Our target is the X-Tfes XVIPCD domain-containing protein from Stenotrophomonas, and the starting design is a minibinder of 65 residues. Every effect reported here is read from the interface score of a structure prediction model, so structures and outcomes alike are computed, not measured.

Target sequence: MMDQVSRGVASLDAAHGRTPDETSERMCGSLFCLAKENGLSRVDHVLLSQANEQGHAGTNVFVVQGDPSDPAHLRASMPTAVAAQTPVSESMEQAQQISQSQQQVAVQEQSQVQEQQAVVQRMG
Starting design: NNFSRAIARLIREGGTERELRNLMEAFDVYVAVPAQSGADRDPEVRRELREARRILRELLARMRQ

In silico complex, binder last:
Amino acid sequence: MMDQVSRGVASLDAAHGRTPDETSERMCGSLFCLAKENGLSRVDHVLLSQANEQGHAGTNVFVVQGDPSDPAHLRASMPTAVAAQTPVSESMEQAQQISQSQQQVAVQEQSQVQEQQAVVQRMG
Amino acid sequence: NNFSRAIARLIREGGTERELRNLMEAFDVYVAVPAQSGADRDPEVRRELREARRILRELLARMRQ
């Protein structure tokens, strides 16, 4: 998934005439966390939002799984400025927290099953 | 196109607020692709985007009551 995010960010940089830099690395870290947190299994596109009444072009950045022309695609977004400014070390810490939260849910499910099994054994 | 068909289906069959909100958010992604690739310079692509946007506005007007 990180390779796909990196390719998407590189394509975004190229589309805007930018040379990849530290901002691009921050974007990669932030968007990896965004995709992981929102349940994407891959990132097929990295896109900037268009101008609207509420903001300028590029206010938000999207990660997309699937065909963007299909309304059923999976997507997530965040403010571009936040994605560009979040240090890579902070994004790595967030990724660990997301993994730990997912592991805690799995552990809690196992504990509930063990408790149910212990109750059944005491009744027998 | 898929968006025009999806919008037309919601107009014809009726949709929930959640379905409309999801479609509007999906549309923001849909329009970002040609803008980023430069494909929106093609008059045919621009016409398709204008038509999809027009139909979406019609749906929003109907949902406002």
């Amino acid at each position: 998934m990180m390779d796909q995010v990196s390719r998407g960010v590189a394509s975004l940089d190229a589309a805007h005439g930018r040379t990849p830099d530290e901002t691009s690395e921050r974007m990669c870290g932030s968007l990896f966390c965004l995709a992981k947190e929102n349940g994407l299994s891959r990132v097929d596109h990295v896109l900037l939002s268009q101008a609207n009444e509420q903001g300028h072009a590029g206010t938000n950045v999207f990660v997309v799984q699937g065909d963007p022309s299909d309304p059923a695609h999976l997507r997530a977004s965040m403010p571009t400025a936040v994605a560009a400014q979040t240090p890579v070390s902070e994004s790595m810490e967030q990724a660990q927290q997301i993994s730990q939260s997912q592991q805690q849910v799995a552990v809690q499910e196992q504990s509930q099953v063990q408790e149910q099994q212990a109750v059944v054994q005491r009744m027998g | 196109n898929n968006f025009s068909r999806a919008i037309a289906r919601l107009i014809r069959e009726g949709g929930t607020e959640r379905e409309l909100r999801n479609l509007m958010e999906a549309f923001d992604v849909y329009v970002a692709v040609p803008a980023q690739s430069g494909a929106d310079r093609d008059p045919e692509v621009r016409r398709e985007l204008r038509e999809a946007r027009r139909i979406l506005r019609e749906l929003l007007a109907r949902m406002r009551q």

In the predicted complex, the starting design sits on the target with two helices. The second does most of the work. Its Val29 lies against the target's Phe62, Val64, Pro68, His73 and Arg75, while Ala32 and Val33 cover the target's Leu47. Ala35 rests on Gln50, and the side chain of Gln36 hydrogen-bonds to the backbone of Val46 and Leu48. Near the start of this helix, Asn22 hydrogen-bonds to the target's Arg75 and Glu25 forms a salt bridge with it, while Leu23 and Ala26 touch Pro71. The first helix adds Phe3, against Ser69 and Pro71, and Asn2, whose side chain hydrogen-bonds to the backbone of Ser69. Each design below is compared with the incumbent, the best design so far.

Problem: If it isn't too much trouble, could you let me know whether Val33Tyr is likely to hurt the interaction with the target?

Solution: Yes, it is predicted to hurt it, and the starting design stays the incumbent. Val33, in the second helix, packs against the target's Leu47 and Pro68. With tyrosine there, the model no longer places the binder dependably, so no new contacts can be read. Tyrosine is bulkier and carries a hydroxyl, but the contacts don't show which feature, if either, is to blame.

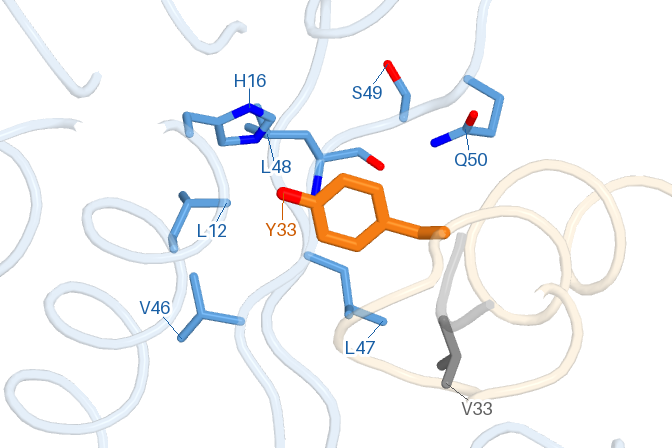
Val33Tyr laid onto the earlier design's pose, with the old side chain gray, the new one orange and target residues, including Leu47 and Gln50, blue. Here and below, any dashes link polar atoms that lie close in one sampled model; the text follows the consensus of the predictions, so the two can differ.

Problem: Which direction does predicted binding move with Ala6Leu/Ala26Arg?

Solution: Downward, according to the model, so the incumbent is unchanged. Ala6, in the first helix, has only a slight contact with the target's Pro71, and Ala26, in the second, packs against the same proline. Both replacements are larger, and arginine also brings a charge. Extra bulk near Pro71 may be the trouble, but the pose is uncertain and the pair was made together, so neither replacement can be singled out.

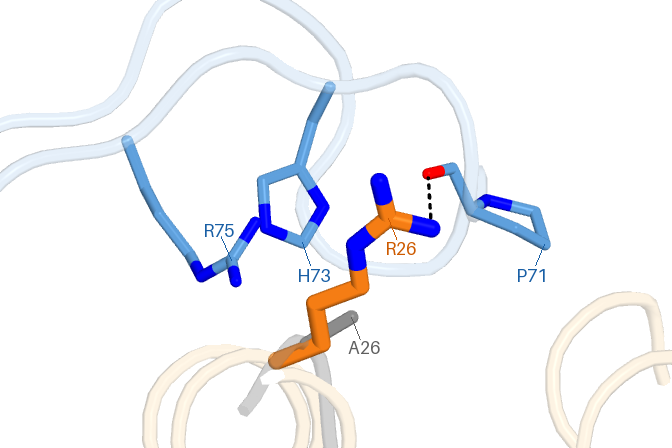
Ala26Arg beside the target's Pro71, His73 and Arg75.

Problem: Does Phe3Arg improve predicted binding, or is it a liability?

Solution: It's a liability, and a large one by prediction; the incumbent stays. Phe3 lays an aromatic ring on the target's Ser69 and Pro71. Arginine swaps that ring for a long, charged chain, and the model loses its confident placement of the binder. The likely reason is the loss of the greasy aromatic surface that suited the proline.

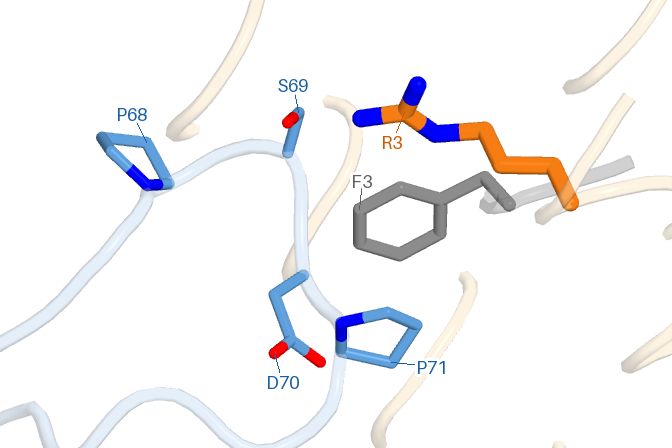
Phe3Arg laid onto the earlier design's pose, near the target's Pro68, Ser69, Asp70 and Pro71.

Problem: Would you expect Phe3Tyr to hurt the interaction with the target?

Solution: No, the predicted interaction stays about the same, and the replacement is not carried forward. Tyr3 keeps the packing on the target's Ser69 and Pro71, and its side chain gains a hydrogen bond to the backbone of Pro68. Elsewhere, Asn2 now packs on Pro71 and Tyr30 on Pro68, but Gln36 loses its hydrogen bond to the backbone of Leu48. Tyrosine keeps the aromatic ring, which probably explains why it is tolerated; the gains and the loss may roughly cancel.

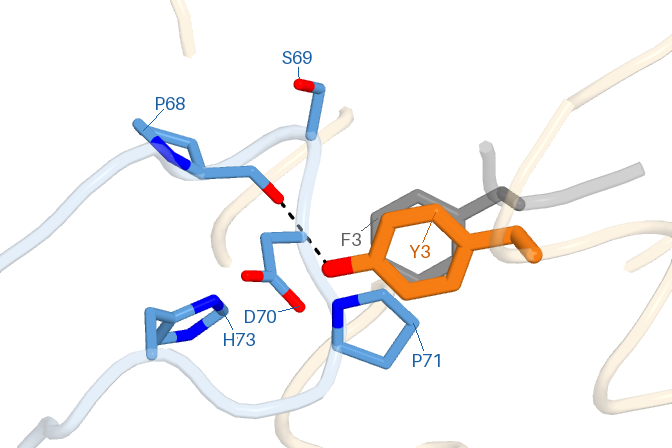
Phe3Tyr beside the target's Pro68, Ser69, Asp70, Pro71 and His73.

Problem: Which way does predicted binding go with Val29Ser?

Solution: Downward, the model says, and the incumbent holds. Val29 sits at the centre of the second helix's contacts, touching the target's Phe62, Val64, Pro68, His73 and Arg75. Serine is smaller and polar, and with it the binder's placement becomes unreliable. It probably offers too little greasy surface to Phe62 and Val64.

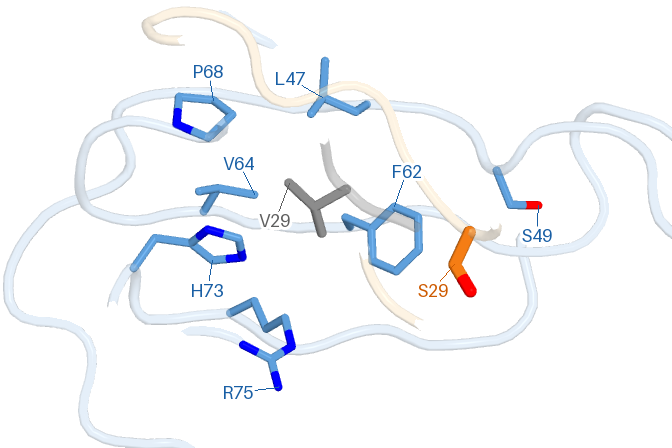
Val29Ser laid onto the earlier design's pose, near the target's Phe62, Val64, Pro68, His73 and Arg75.

Problem: Does Asn2Gly/Val33Tyr improve predicted binding, or is it a liability?

Solution: It is predicted to improve binding, and both replacements are carried forward in a new incumbent. Asn2 gives up its side-chain hydrogen bond to the backbone of Ser69, and Gly2 only grazes Pro71. Tyr33 keeps Val33's contacts with the target's Leu47 and Pro68 and adds His45. Leu23 and Ala26 lose their packing on Pro71, so not every change looks favorable. The larger aromatic side chain may account for the wider contact at position 33, yet Val33Tyr alone was predicted to be worse in the starting design. The gain therefore belongs to the pair, and glycine's share remains unknown.

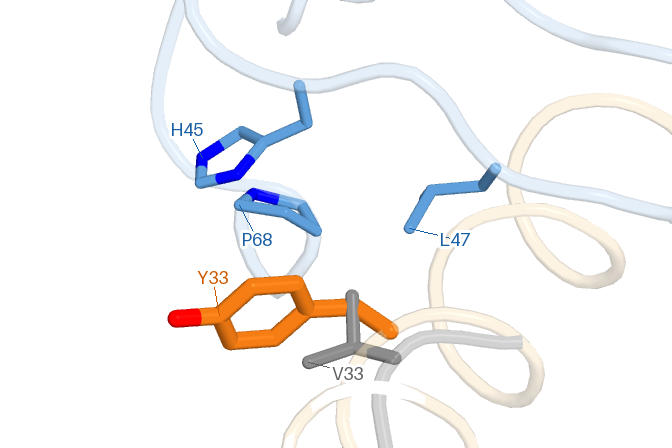
Val33Tyr beside the target's His45, Leu47 and Pro68.

Problem: Is Val29Ile/Ala35Ser likely to hurt the interaction with the target?

Solution: Yes, it is expected to hurt it, and the incumbent stays. Ile29 touches the same five target residues as Val29: Phe62, Val64, Pro68, His73 and Arg75. Ser35 loses Ala35's faint contact with Gln50, and the neighboring Gln36 drops its hydrogen bond to the backbone of Val46. That lost bond may contribute to the decline, but the two replacements came together and cannot be judged apart.

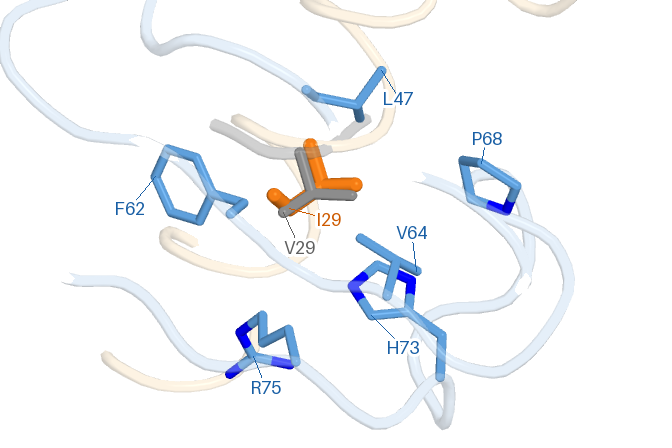
Val29Ile beside the target's Leu47, Phe62, Val64, Pro68, His73 and Arg75.

Problem: In which direction does Ala26Ile push predicted binding?

Solution: Sharply downward, by the model's reckoning, so the incumbent is kept. Ala26 now makes only light contact with the target's Pro71, His73 and Arg75. Isoleucine is much bulkier, and the binder can no longer be placed with confidence. A close approach that suits a small side chain would explain this, and the earlier design containing Ala26Arg is consistent with it.

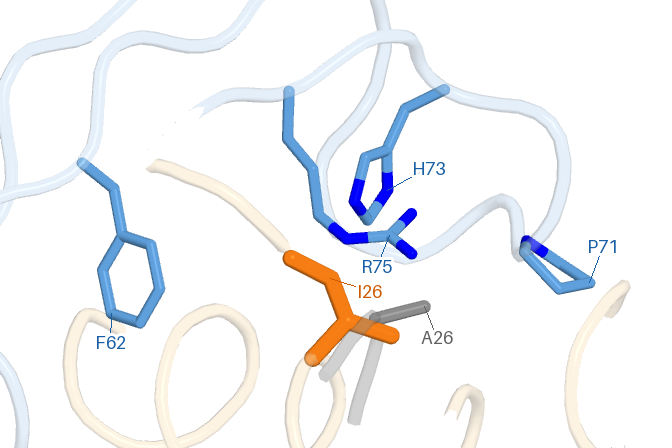
Ala26Ile laid onto the earlier design's pose, near the target's Phe62, Pro71, His73 and Arg75.

Problem: Ala32Leu: an improvement in predicted binding, or a liability?

Solution: A serious liability, by prediction, and it is not carried forward. Ala32 packs against the target's Leu47 from the second helix. Leucine is also greasy, so polarity is not the issue; its extra size probably is. The model gives no trustworthy pose for the replacement.

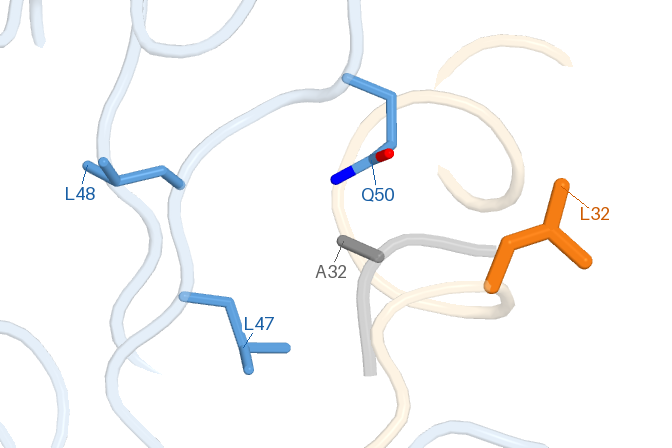
Ala32Leu laid onto the earlier design's pose, near the target's Leu47, Leu48 and Gln50.

Problem: Could you say whether Val29Ser, now placed in the incumbent with Gly2 and Tyr33, is likely to hurt the interaction?

Solution: Yes, it is predicted to hurt it badly, and the incumbent remains. Val29 still touches the target's Phe62, Val64, Pro68, His73 and Arg75, and serine again leaves the binder without a reliable placement. The same reading applies as before: a small polar side chain probably serves this greasy patch poorly. The predicted loss is larger here than in the starting design.

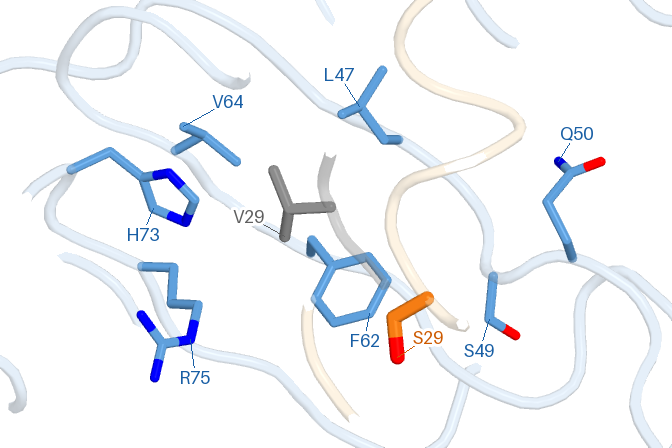
Val29Ser laid onto the earlier design's pose, near the target's Phe62, Val64, His73 and Arg75.

Problem: Which direction does predicted binding take with Ala35Val?

Solution: Far downward, on the model's evidence, and the incumbent is unchanged. Ala35 has just a light contact with the target's Gln50. Valine adds bulk, and the predicted pose becomes unreliable. Limited room near Gln50 is a plausible reason, though so slight a contact cannot confirm it.

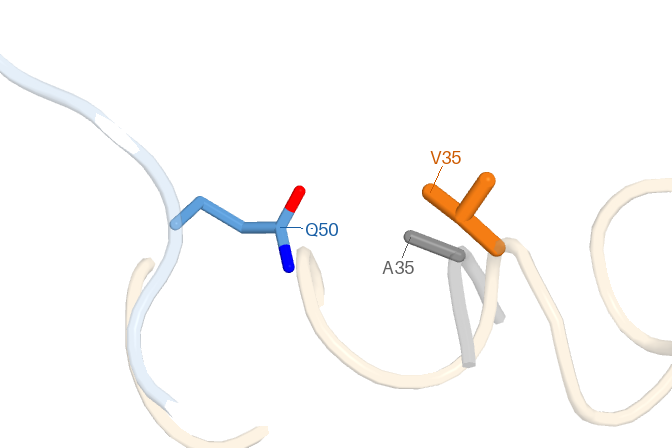
Ala35Val laid onto the earlier design's pose, near the target's Gln50.

Problem: Does Phe3Val/Gln36Ile improve predicted binding, or is it a liability?

Solution: It's a large liability in the prediction, so neither replacement is kept. Phe3 packs on the target's Ser69, Asp70 and Pro71. Gln36 packs on Leu47, and its side chain hydrogen-bonds to the backbone of Val46 and Leu48. Isoleucine cannot make those side-chain hydrogen bonds, and valine has no aromatic ring. Either loss could matter, but this design does not separate them, and its pose is not dependable.

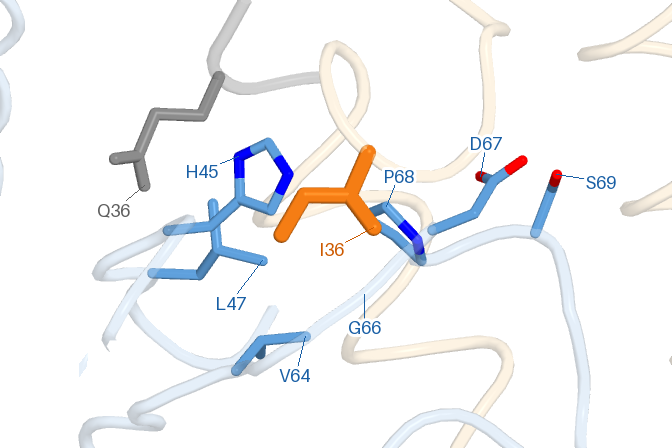
Gln36Ile laid onto the earlier design's pose, near the target's His45, Leu47, Val64 and Pro68.

Problem: Is Asn1Ser likely to hurt the interaction with the target?

Solution: No, it is predicted to help, and Ser1 joins Gly2 and Tyr33 in the new incumbent. Position 1 lies in the loop before the first helix, and neither asparagine nor serine makes a steady contact with the target. The contacts don't explain the gain.

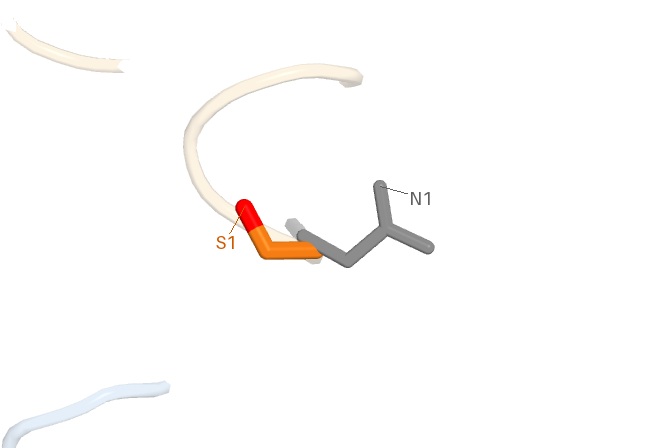
Asn1Ser, with no target residue close enough to be drawn.

Problem: Which way does predicted binding move with Ala32Leu, now that the incumbent carries Ser1?

Solution: Strongly downward, as modelled, and the incumbent stays. Ala32 still packs on the target's Leu47, and leucine again costs the model its confident pose. The repeat supports the same inference, that this position favors a small side chain.

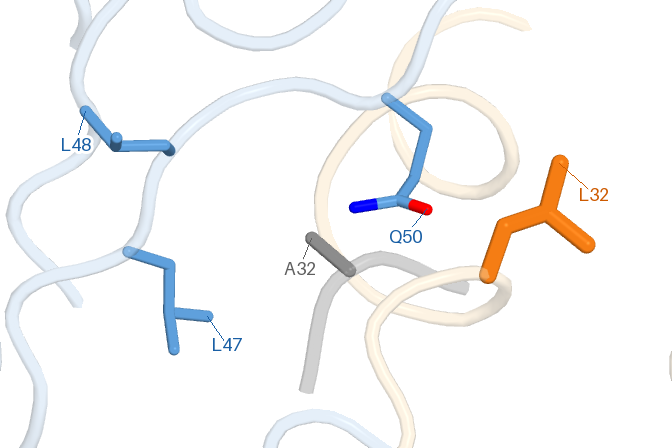
Ala32Leu laid onto the earlier design's pose, near the target's Leu47, Leu48 and Gln50.

Problem: Is Phe3Ser/Tyr33Thr a gain for predicted binding, or a liability?

Solution: A large liability, the model predicts, and it is set aside. Phe3 covers the target's Ser69, Asp70 and Pro71, while Tyr33 covers His45, Leu47 and Pro68. Both replacements trade an aromatic ring for a small polar side chain, which probably removes much of that cover. The pose is unreliable, and the two effects cannot be divided.

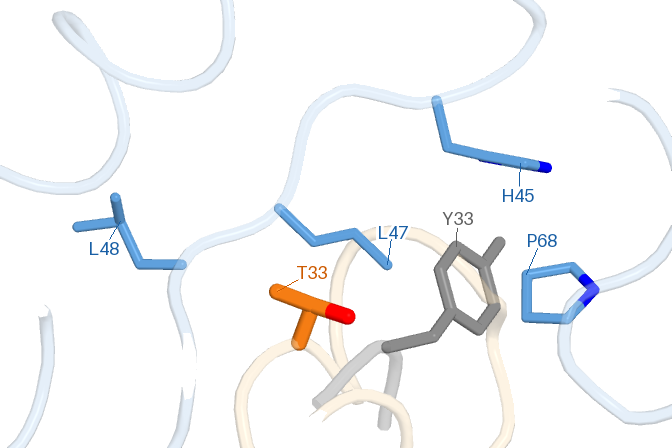
Tyr33Thr laid onto the earlier design's pose, near the target's His45, Leu47, Leu48 and Pro68.

Problem: Would Phe3Val, on its own, be likely to hurt the interaction with the target?

Solution: Yes, a severe loss is predicted, and the incumbent keeps Phe3. Valine is greasy but smaller and not aromatic, and with it the model finds no dependable placement against Ser69, Asp70 and Pro71. Since tyrosine was tolerated here, the aromatic ring seems to be what counts.

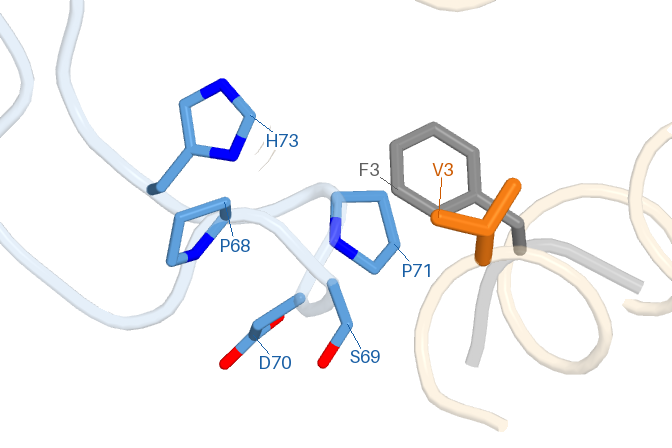
Phe3Val laid onto the earlier design's pose, near the target's Pro68, Ser69, Asp70, Pro71 and His73.

Problem: Which direction does predicted binding move with Pro34Ile?

Solution: Well upward, in the model's estimate, and the replacement is carried forward. Residue 34 lies in the second helix but has no steady contact with the target, before or after. Elsewhere, Leu23 and Ala26 pack on the target's Pro71 again, and Tyr30 gains Pro68. In exchange, Val29 loses Pro68, and Gln36 loses its hydrogen bond to the backbone of Leu48. Proline generally fits poorly within a helix, so isoleucine may help indirectly by steadying this one.

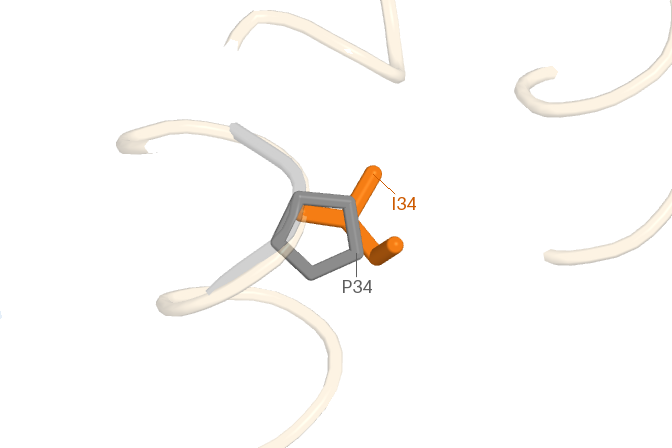
Pro34Ile, with no target residue close enough to be drawn.

The overall best is this last design, which carries Asn1Ser, Asn2Gly, Val33Tyr and Pro34Ile and is predicted to be far better than the start.

Final design: SGFSRAIARLIREGGTERELRNLMEAFDVYVAYIAQSGADRDPEVRRELREARRILRELLARMRQ

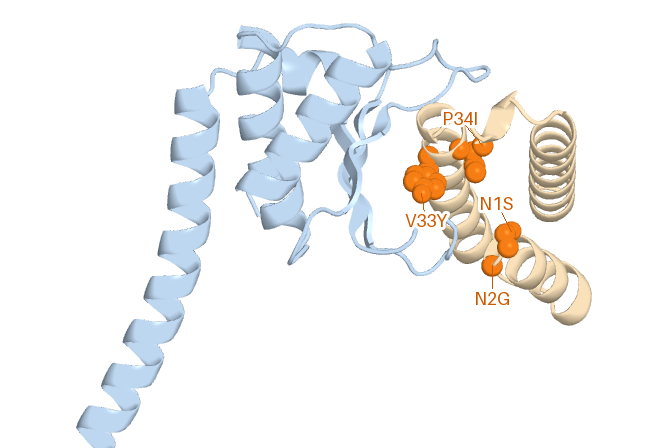
The whole final complex, with the target pale blue, the binder pale orange and the side chains that differ from the start shown as orange spheres.

What does this target want from a binder? The predictions favor a second helix that lies close to the target's greasy strands. Position 29 needs a greasy side chain such as valine against Phe62 and Val64; serine lost out twice, while isoleucine was tried only alongside another replacement. Positions 26, 32 and 35 favor alanine, and larger side chains there are best avoided. Position 33 can use tyrosine to cover His45, Leu47 and Pro68, but its predicted benefit appeared only together with Gly2.

On the first helix, position 3 needs an aromatic ring over Ser69 and Pro71. Phenylalanine and tyrosine scored about equally, whereas arginine and valine were each predicted to be much worse. Gln36 is worth keeping for its hydrogen bonding to the target's strand backbone, though its only replacement was paired with a harmful one. Asn22 and Glu25 pair sensibly with the target's Arg75, but neither was varied, so their importance is untested. Finally, positions 1 and 34 show that a residue without steady target contact can still shift the prediction, and that a proline within a contacting helix deserves a second look.